A tyrosine in a loop near the N-terminus marks one end of the site examined on the target, a head decoration protein from Bacillales. No experiments were involved, and all structures and binding effects were predicted computationally.

Target sequence: MNLVSNVSEFKYDSLIANVSFPIQTAAIALASGNGLLVRGSVLGKTADNSIILVGGETTATAEFILAEDVDTGDTAGSTVNAIVYVSGAFNRNALVFDGTATANDCEEDLKKFGIYLKAVL

Starting minibinder, 66 residues: LREEVKRARRRMWRSVRDMIVELVEMLNQVPPGSPEAREIIRRKDRLNEYAKAADGVFEAILEALQ

The two are predicted to dock like this:
């Protein structure tokens, strides 16, 4: 019976790097049809102002970090509300992208909004 | 045939993203800065390197099929 292990209930938050910077959140509308997106996903705006995961075939300029898991469903053409971080200091090693994007690719865009990426090894 | 290659490319990236998500979940279960955390980060970096290489092969195949 593994129910008495404190380790099994204890989790670290690898995404938030520190709280010295103000952490601010907002509710935004994400494009639907992209399945489950997880906390730490880097989101950005496309040329037509849809908000999607950064790094895929459609170019999106990084602007937000997803604060909680959200299921955008399988059907495109609508939106799903989500809570995102709009400022703060975050662990670059805990970020999730679509395709080939990296934290280095997004760092300058995110910095313009007050989102700072830190290396928390 | 081209469309089949495009679907395979998208499937590969979806699988890579799922694996990255698993590695980040594992990162949440170990102390920050620990040897375990560093190993998970190395695995993430290696996976991304392999995925980028595979993506280049898909691109070459699509170019050949024009």
């Amino acid at each position: 019976m593994n129910l008495v292990s404190n380790v099994s209930e204890f989790k670290y938050d690898s995404l938030i790097a520190n709280v010295s910077f103000p952490i601010q959140t907002a509710a935004i509308a994400l494009a639907s049809g992209n399945g489950l997106l997880v906390r730490g996903s880097v989101l950005g705006k496309t040329a037509d102002n849809s908000i999607i995961l950064v790094g895929g075939e459609t170019t999106a300029t990084a602007e937000f970090i997803l604060a909680e898991d959200v299921d955008t469903g399988d059907t495109a053409g609508s939106t799903v509300n989500a809570i995102v971080y709009v400022s703060g200091a975050f662990n670059r090693n805990a970020l999730v992208f679509d395709g080939t994007a990296t934290a280095n690719d997004c760092e300058e865009d995110l910095k313009k909004f007050g989102i700072y990426l830190k290396a928390v090894l | 045939l081209r469309e089949e290659v495009k679907r395979a490319r998208r499937r590969m990236w979806r699988s890579v993203r799922d694996m990255i998500v698993e590695l980040v979940e594992m990162l949440n279960q170990v102390p920050p800065g620990s040897p375990e955390a560093r190993e998970i980060i190395r695995r993430k970096d290696r996976l991304n390197e392999y995925a980028k290489a595979a993506d280049g092969v898909f691109e070459a195949i699509l170019e050949a099929l024009q």

Along the binder's first helix, Trp13 lay against target Gly99 and Thr100, Arg17 against target Leu53 and Val96, Val21 against target Val38 and Val96, Val24 against target Ala94, and Leu27 against target Ser14. Binder Asn28 hydrogen-bonded to target Tyr12 and Ser14. In the binder's loop, Pro31 and Pro32 rested on target Tyr12, and Gly33 shared a backbone hydrogen bond with target Leu121. From the second helix, Ile41 met target Asn93 and Leu121. Each trial mutated the current lead, initially this design, and was compared with it.

In trial 1, the predicted consequence of Ile41Trp/Asp55Ile was greatly weakened binding. No reliable complex was obtained. An indole may have been too bulky for the space beside target Asn93 and Leu121, although the replacement of binder Asp55, which had grazed target Thr100, could also have contributed.

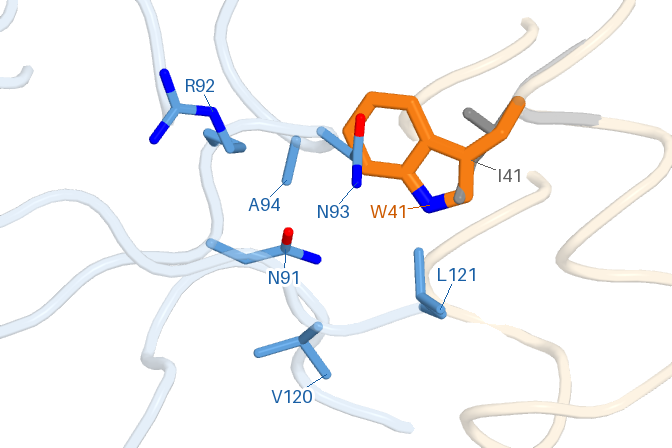
Ile41Trp overlaid on the earlier pose, with the old side chain gray, the new one orange and target residues, including Asn93 and Leu121, blue. Throughout, dashed lines are the polar contacts of just the one model drawn; a bond that most other predictions lack is treated as absent in the text.

Under the Asn28Asp/Asn48Gln variant of trial 2, the modelled interaction was favoured. Binder Asp28 kept the hydrogen bonds to target Tyr12 and Ser14, and its carboxylate may have been a better acceptor for the serine. On the second helix, the longer Gln48 just reached the target's Gly99–Thr102 loop, while binder Arg10 gained packing against target Glu57. Both mutations were carried forward, their contributions unresolved.

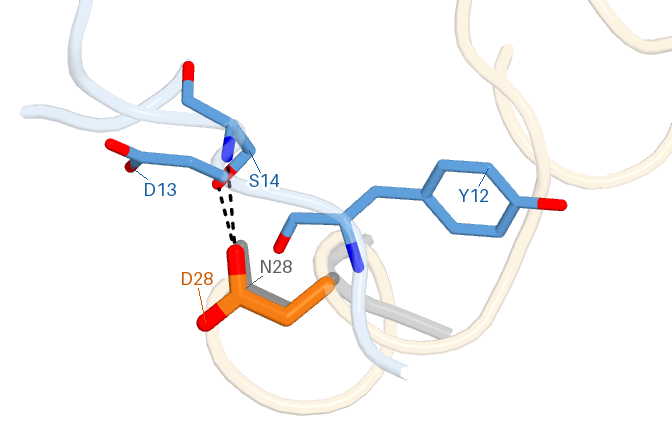
Asn28Asp beside target Tyr12, Asp13 and Ser14.

With Asp28Arg/Ile41Glu engineered into the binder in trial 3, the target was predicted to find it a far looser partner. The variant could not be placed with confidence. Arginine removed an acceptor facing target Ser14, and glutamate put a charge where isoleucine had packed against target Asn93; either could have been costly.

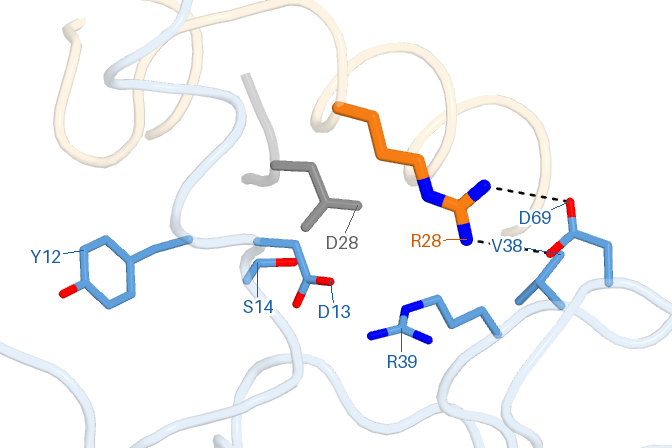
Asp28Arg with target Tyr12, Ser14, Arg39 and Asp69.

For Val21Phe/Gln48Arg in trial 4, the finding was that computed binding deteriorated sharply. Binder Phe21 kept target Val38 but exchanged Val96 for Leu36 and Asp69, suggesting that the ring did not fit the valine's seat. Binder Arg48 formed hydrogen bonds to the target backbone from Gly99 to Ala101, yet these did not rescue the pair.

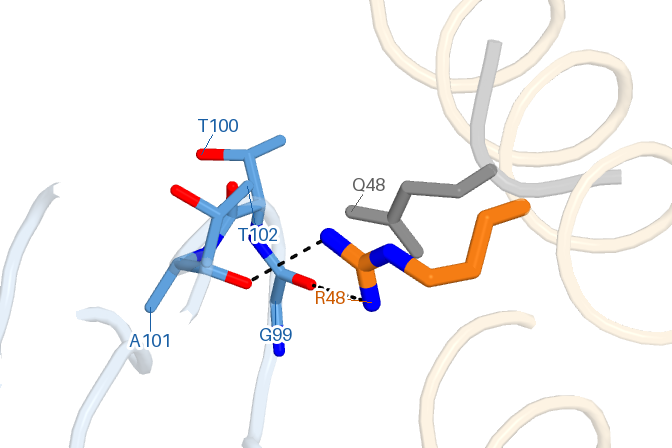
Gln48Arg beside target Gly99 through Thr102.

In trial 5, the effect of Trp13Gln/Leu27Thr on predicted binding was strongly detrimental. Binder Gln13 retained target Gly99 but lost Thr100, and binder Thr27 only brushed target Ser14. Although binder Asp28 gained contact with target Tyr12, the smaller, polar side chains probably left the first helix with too little nonpolar surface to bury.

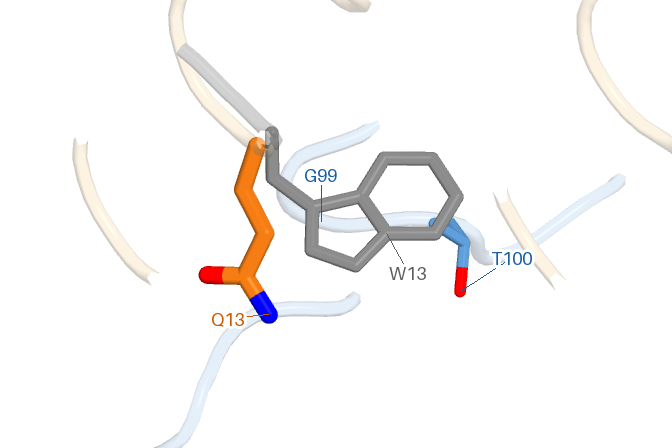
Trp13Gln with target Gly99 and Thr100.

When Ile41Met/Gln48Met was introduced in trial 6, the current lead remained the better predicted binder. Binder Met41 still met target Asn93, Met48 skimmed the target's Gly99 loop without reaching Thr102, and binder Lys44 gained a hydrogen bond to the backbone of target Asn93. These modest changes did not explain the loss.

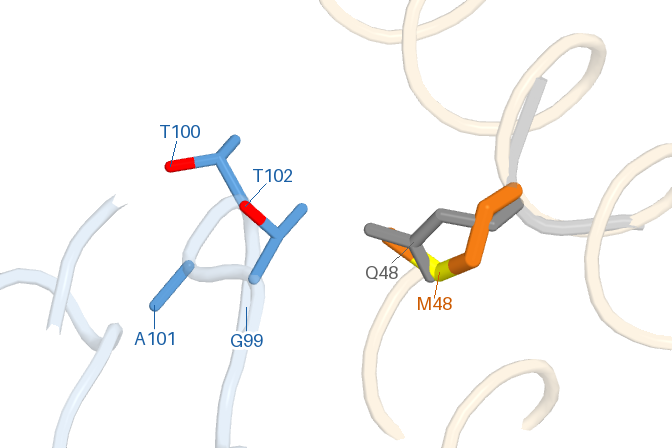
Gln48Met beside target Gly99 through Thr102.

The computed consequence of Leu27Ile/Gln29Glu in trial 7 was much weaker binding. Binder Leu27 had packed against target Ser14, whereas isoleucine made only glancing contact with Ser14 and Asn93. Like threonine, it branches close to the backbone and may have lacked the reach. Binder residue 29 stayed at the fringe of target Lys11 and Tyr12, forming no salt bridge.

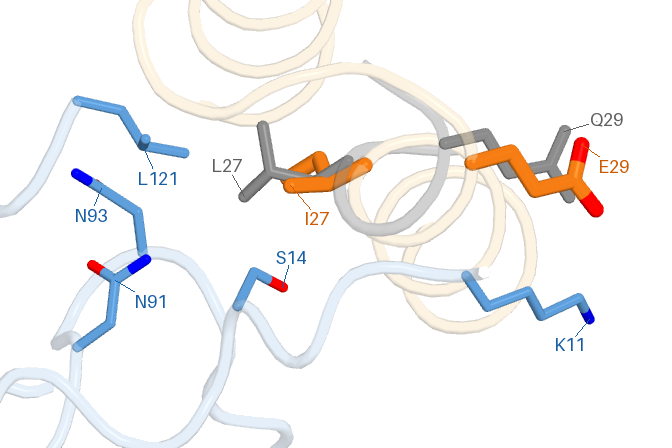
Leu27Ile and Gln29Glu with target Lys11, Ser14 and Asn93.

Under Arg17Tyr/Ile41His in trial 8, the predicted interaction was essentially unaffected. Binder Tyr17 kept target Leu53 and Val96, added Leu37, and hydrogen-bonded to target Ser41 and the Val38 backbone; binder His41 still met target Asn93. Binder Arg14 bonded to the target backbone at Asn34 and Leu36, and binder Ile20 reached target Val96. However, binder Arg10 and Lys44 lost target Glu57 and Asn93, respectively. Gains and losses apparently cancelled, and the pair was not kept.

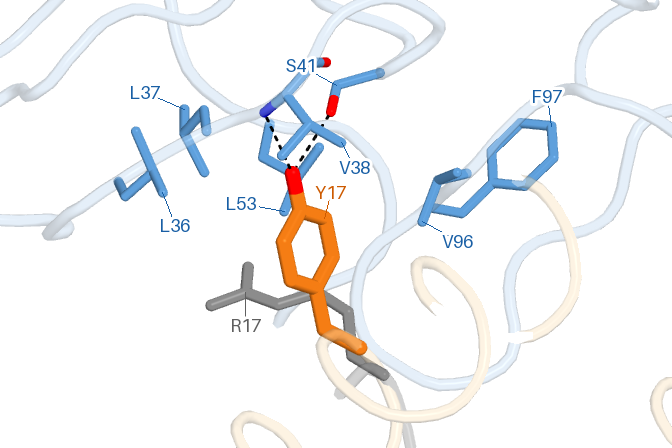
Arg17Tyr among target Leu37, Val38, Ser41, Leu53 and Val96.

With Val30Pro/Ile41Phe built in for trial 9, the binder was modelled as a much looser partner. No dependable binding mode emerged. Proline may have distorted the binder loop where valine had lightly touched target Tyr12, and phenylalanine may have fitted less well against target Asn93.

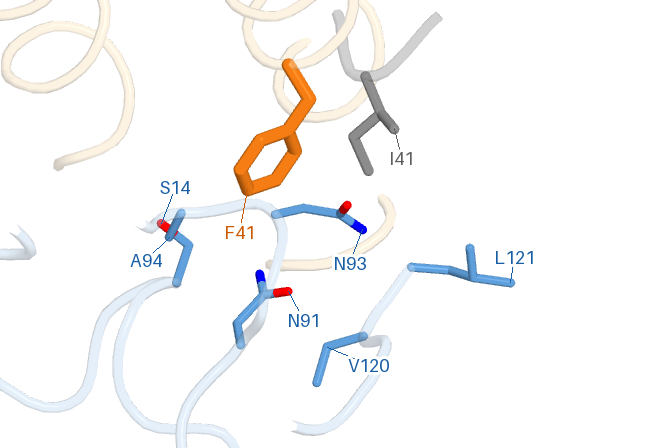
Ile41Phe with target Asn91, Asn93 and Leu121.

For Asp28Arg/Asp55Glu in trial 10, the result was that predicted binding deteriorated. Binder Arg28 lost the hydrogen bonds to target Tyr12 and Ser14 and lay against target Arg39, a probably repulsive pairing. Binder residue 55 loosened from target Thr100, and binder Trp13 left that threonine for target Gly56 and Glu57. A new salt bridge from binder Arg9 to target Glu57 did not compensate.

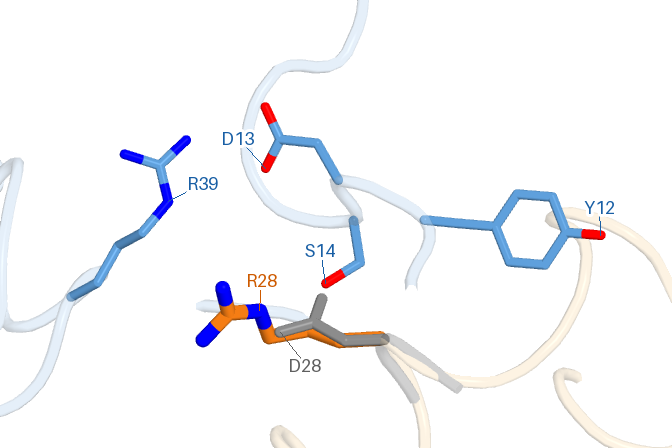
Asp28Arg with target Tyr12, Asp13, Ser14 and Arg39.

In trial 11, the effect of Leu27Trp/Lys52Phe on computed binding was severely detrimental. The binder's position became uncertain. Tryptophan may have crowded target Ser14, where leucine had fitted, while phenylalanine replaced a lysine at the polar edge formed by target Thr100 and Thr102.

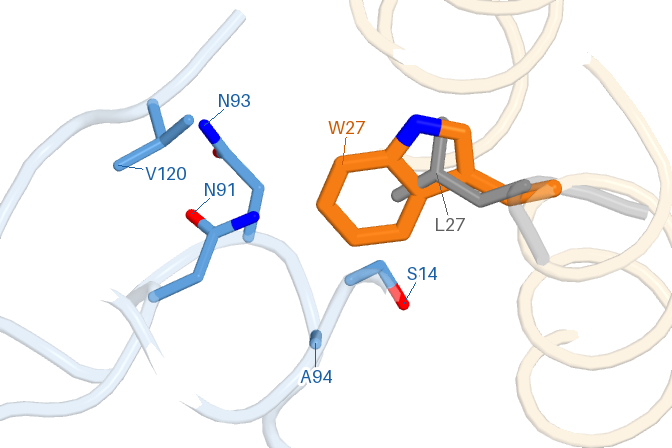
Leu27Trp with target Ser14, Asn91 and Asn93.

When Arg10Tyr/Arg17Ser was introduced in trial 12, the current lead was by far the better predicted binder. No credible complex was found. The mutations removed both the charge paired with target Glu57 and the long side chain covering target Leu53 and Val96. Unlike tyrosine in trial 8, serine was presumably too short to cover that hydrophobic patch.

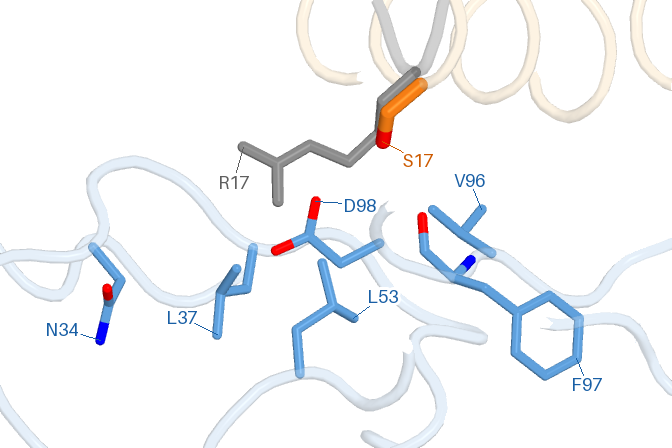
Arg17Ser overlaid on the earlier pose, near target Leu37, Leu53 and Val96.

The expected consequence of Asp28Pro/Lys44Tyr in trial 13 was greatly weakened binding. The model gave no trustworthy placement. Proline lacks an amide hydrogen and may have disturbed the helix end that bonded to target Tyr12 and Ser14; tyrosine simultaneously replaced the lysine resting on target Asn93.

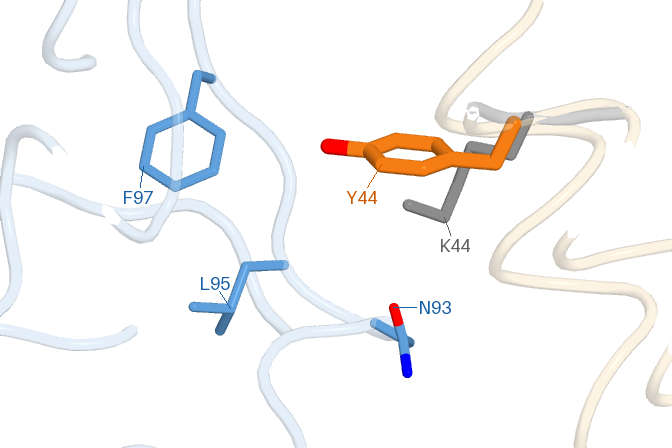
Lys44Tyr overlaid on the earlier pose, near target Asn93, Leu95 and Phe97.

Under Arg10Lys/Pro31Val in trial 14, the modelled interaction was disfavoured. Binder Lys10 kept the positive charge but lost the salt bridge and most contact with target Glu57, suggesting that arginine's reach and broad guanidinium group mattered. Binder Val31 still lay on target Tyr12, though without proline's rigidity.

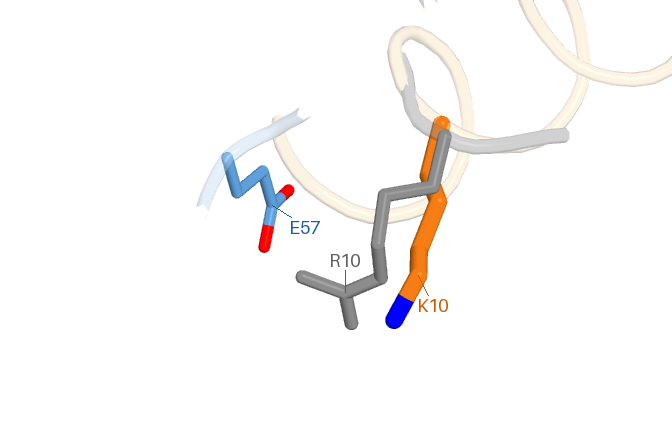
Arg10Lys beside target Glu57.

With Arg10Glu/Asp28Asn engineered in for trial 15, the target was predicted to find the binder a far looser partner. No bound arrangement was well defined. Because asparagine had already made the hydrogen bonds to target Tyr12 and Ser14 in the starting design, the charge reversal opposite target Glu57 was the likelier cause.

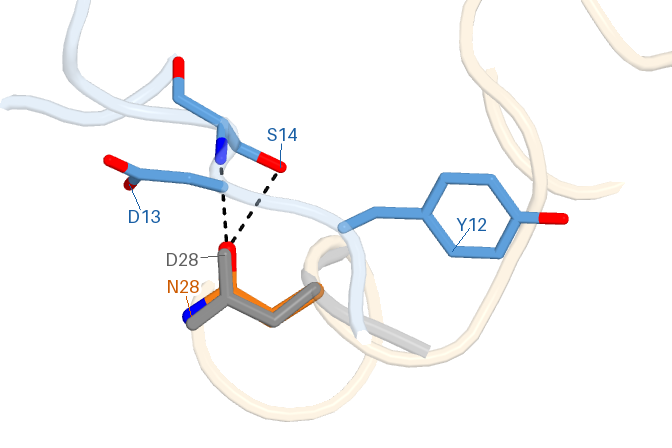
Asp28Asn beside target Tyr12, Asp13 and Ser14.

For Lys6Asn/Ile41Thr in trial 16, the finding was that computed binding declined. Binder residue 6 made no persistent target contact in either form, and Thr41 still met target Asn93. The contacts offered no clear explanation, although threonine presents less nonpolar surface than isoleucine.

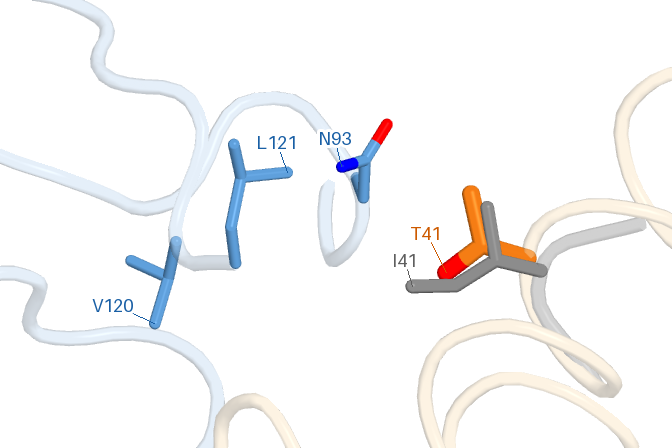
Ile41Thr with target Asn93, Val120 and Leu121.

In trial 17, the effect of Asp45Glu/Ala51Asn on predicted binding was strongly favourable. Neither second-helix position had engaged the target steadily, but binder Asn51 now hydrogen-bonded to the backbone of target Gly99. Binder Trp13 also shifted from target Thr100 to Gly56 and Glu57. The new bond plausibly anchored the helix, although an indirect contribution from binder Glu45, still without steady contact, could not be excluded. Both mutations were carried forward.

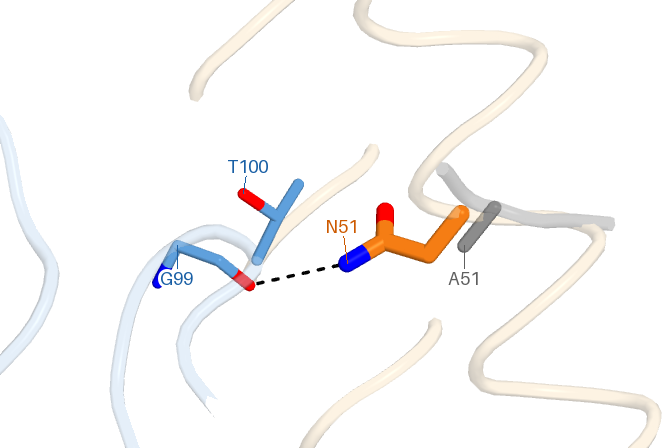
Ala51Asn beside target Gly99 and Thr100.

When Ile41Phe/Asn51His was introduced in trial 18, the current lead remained the better predicted binder. Binder His51 leaned on target Thr100 instead of bonding to Gly99, and binder Phe41 kept target Asn93 but lost Leu121. A backbone hydrogen bond between binder Gly33 and target Leu121 appeared insufficient to offset these losses.

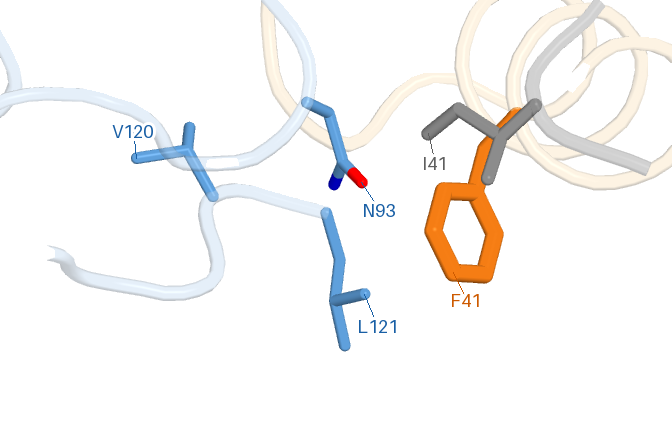
Ile41Phe with target Asn93, Val120 and Leu121.

In trial 19, the predicted consequence of Lys44Glu/Asn51Ser was much weaker binding. The complex could not be modelled reliably. Serine was probably too short to reach the backbone of target Gly99, while glutamate shortened and reversed the charge of the side chain lying against target Asn93.

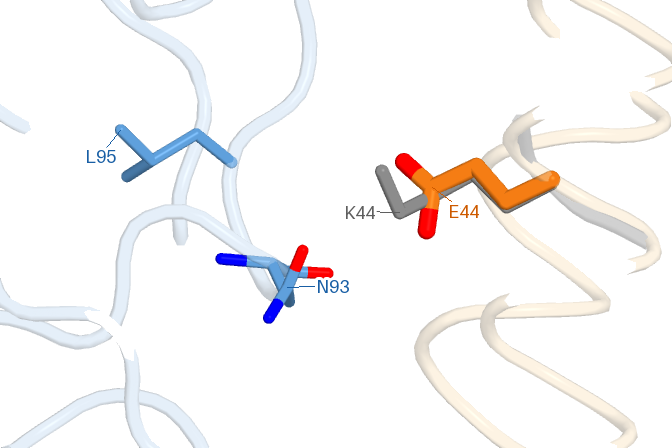
Lys44Glu overlaid on the earlier pose, near target Asn93 and Leu95.

The best design was that of trial 17, carrying Asn28Asp/Asp45Glu/Asn48Gln/Ala51Asn. It was predicted to bind far better than the starting design, and its interface was modelled with confidence.

Final sequence: LREEVKRARRRMWRSVRDMIVELVEMLDQVPPGSPEAREIIRRKERLQEYNKAADGVFEAILEALQ

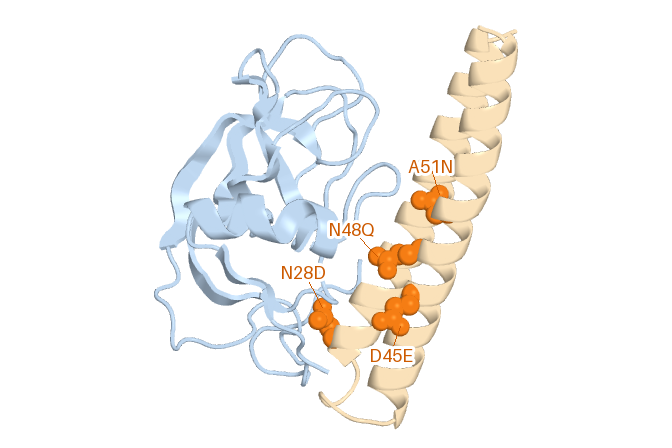
The final complex, with the target pale blue, the binder pale orange and side chains that differ from the start as orange spheres.

Overall, the predictions favoured a hydrophobic first-helix face held between polar anchors, although paired mutations made each positional preference an inference. At one end, binder position 10 was best served by arginine, salt-bridged to target Glu57. At the other, position 28 suited a short hydrogen-bond acceptor for target Ser14, followed by loop prolines against target Tyr12. Between them, the favoured binder residues were tryptophan at 13, a long or aromatic side chain at 17 over target Leu53 and Val96, compact valine at 21 and leucine at 27. On the second helix, they were Ile41 and Lys44 against target Asn93, and an asparagine at 51 able to reach the backbone of target Gly99.

The predictions disfavoured binders with an acid at 10 or 44, arginine or proline at 28, serine at 17 or 51, a large ring at 21 or 27, or β-branching at 27. No variant replacing binder Ile41 improved on the current lead, and only the one containing histidine there matched it. Extra hydrogen bonds brought no predicted benefit in variants that also gave up established contacts with target Val96 or Glu57.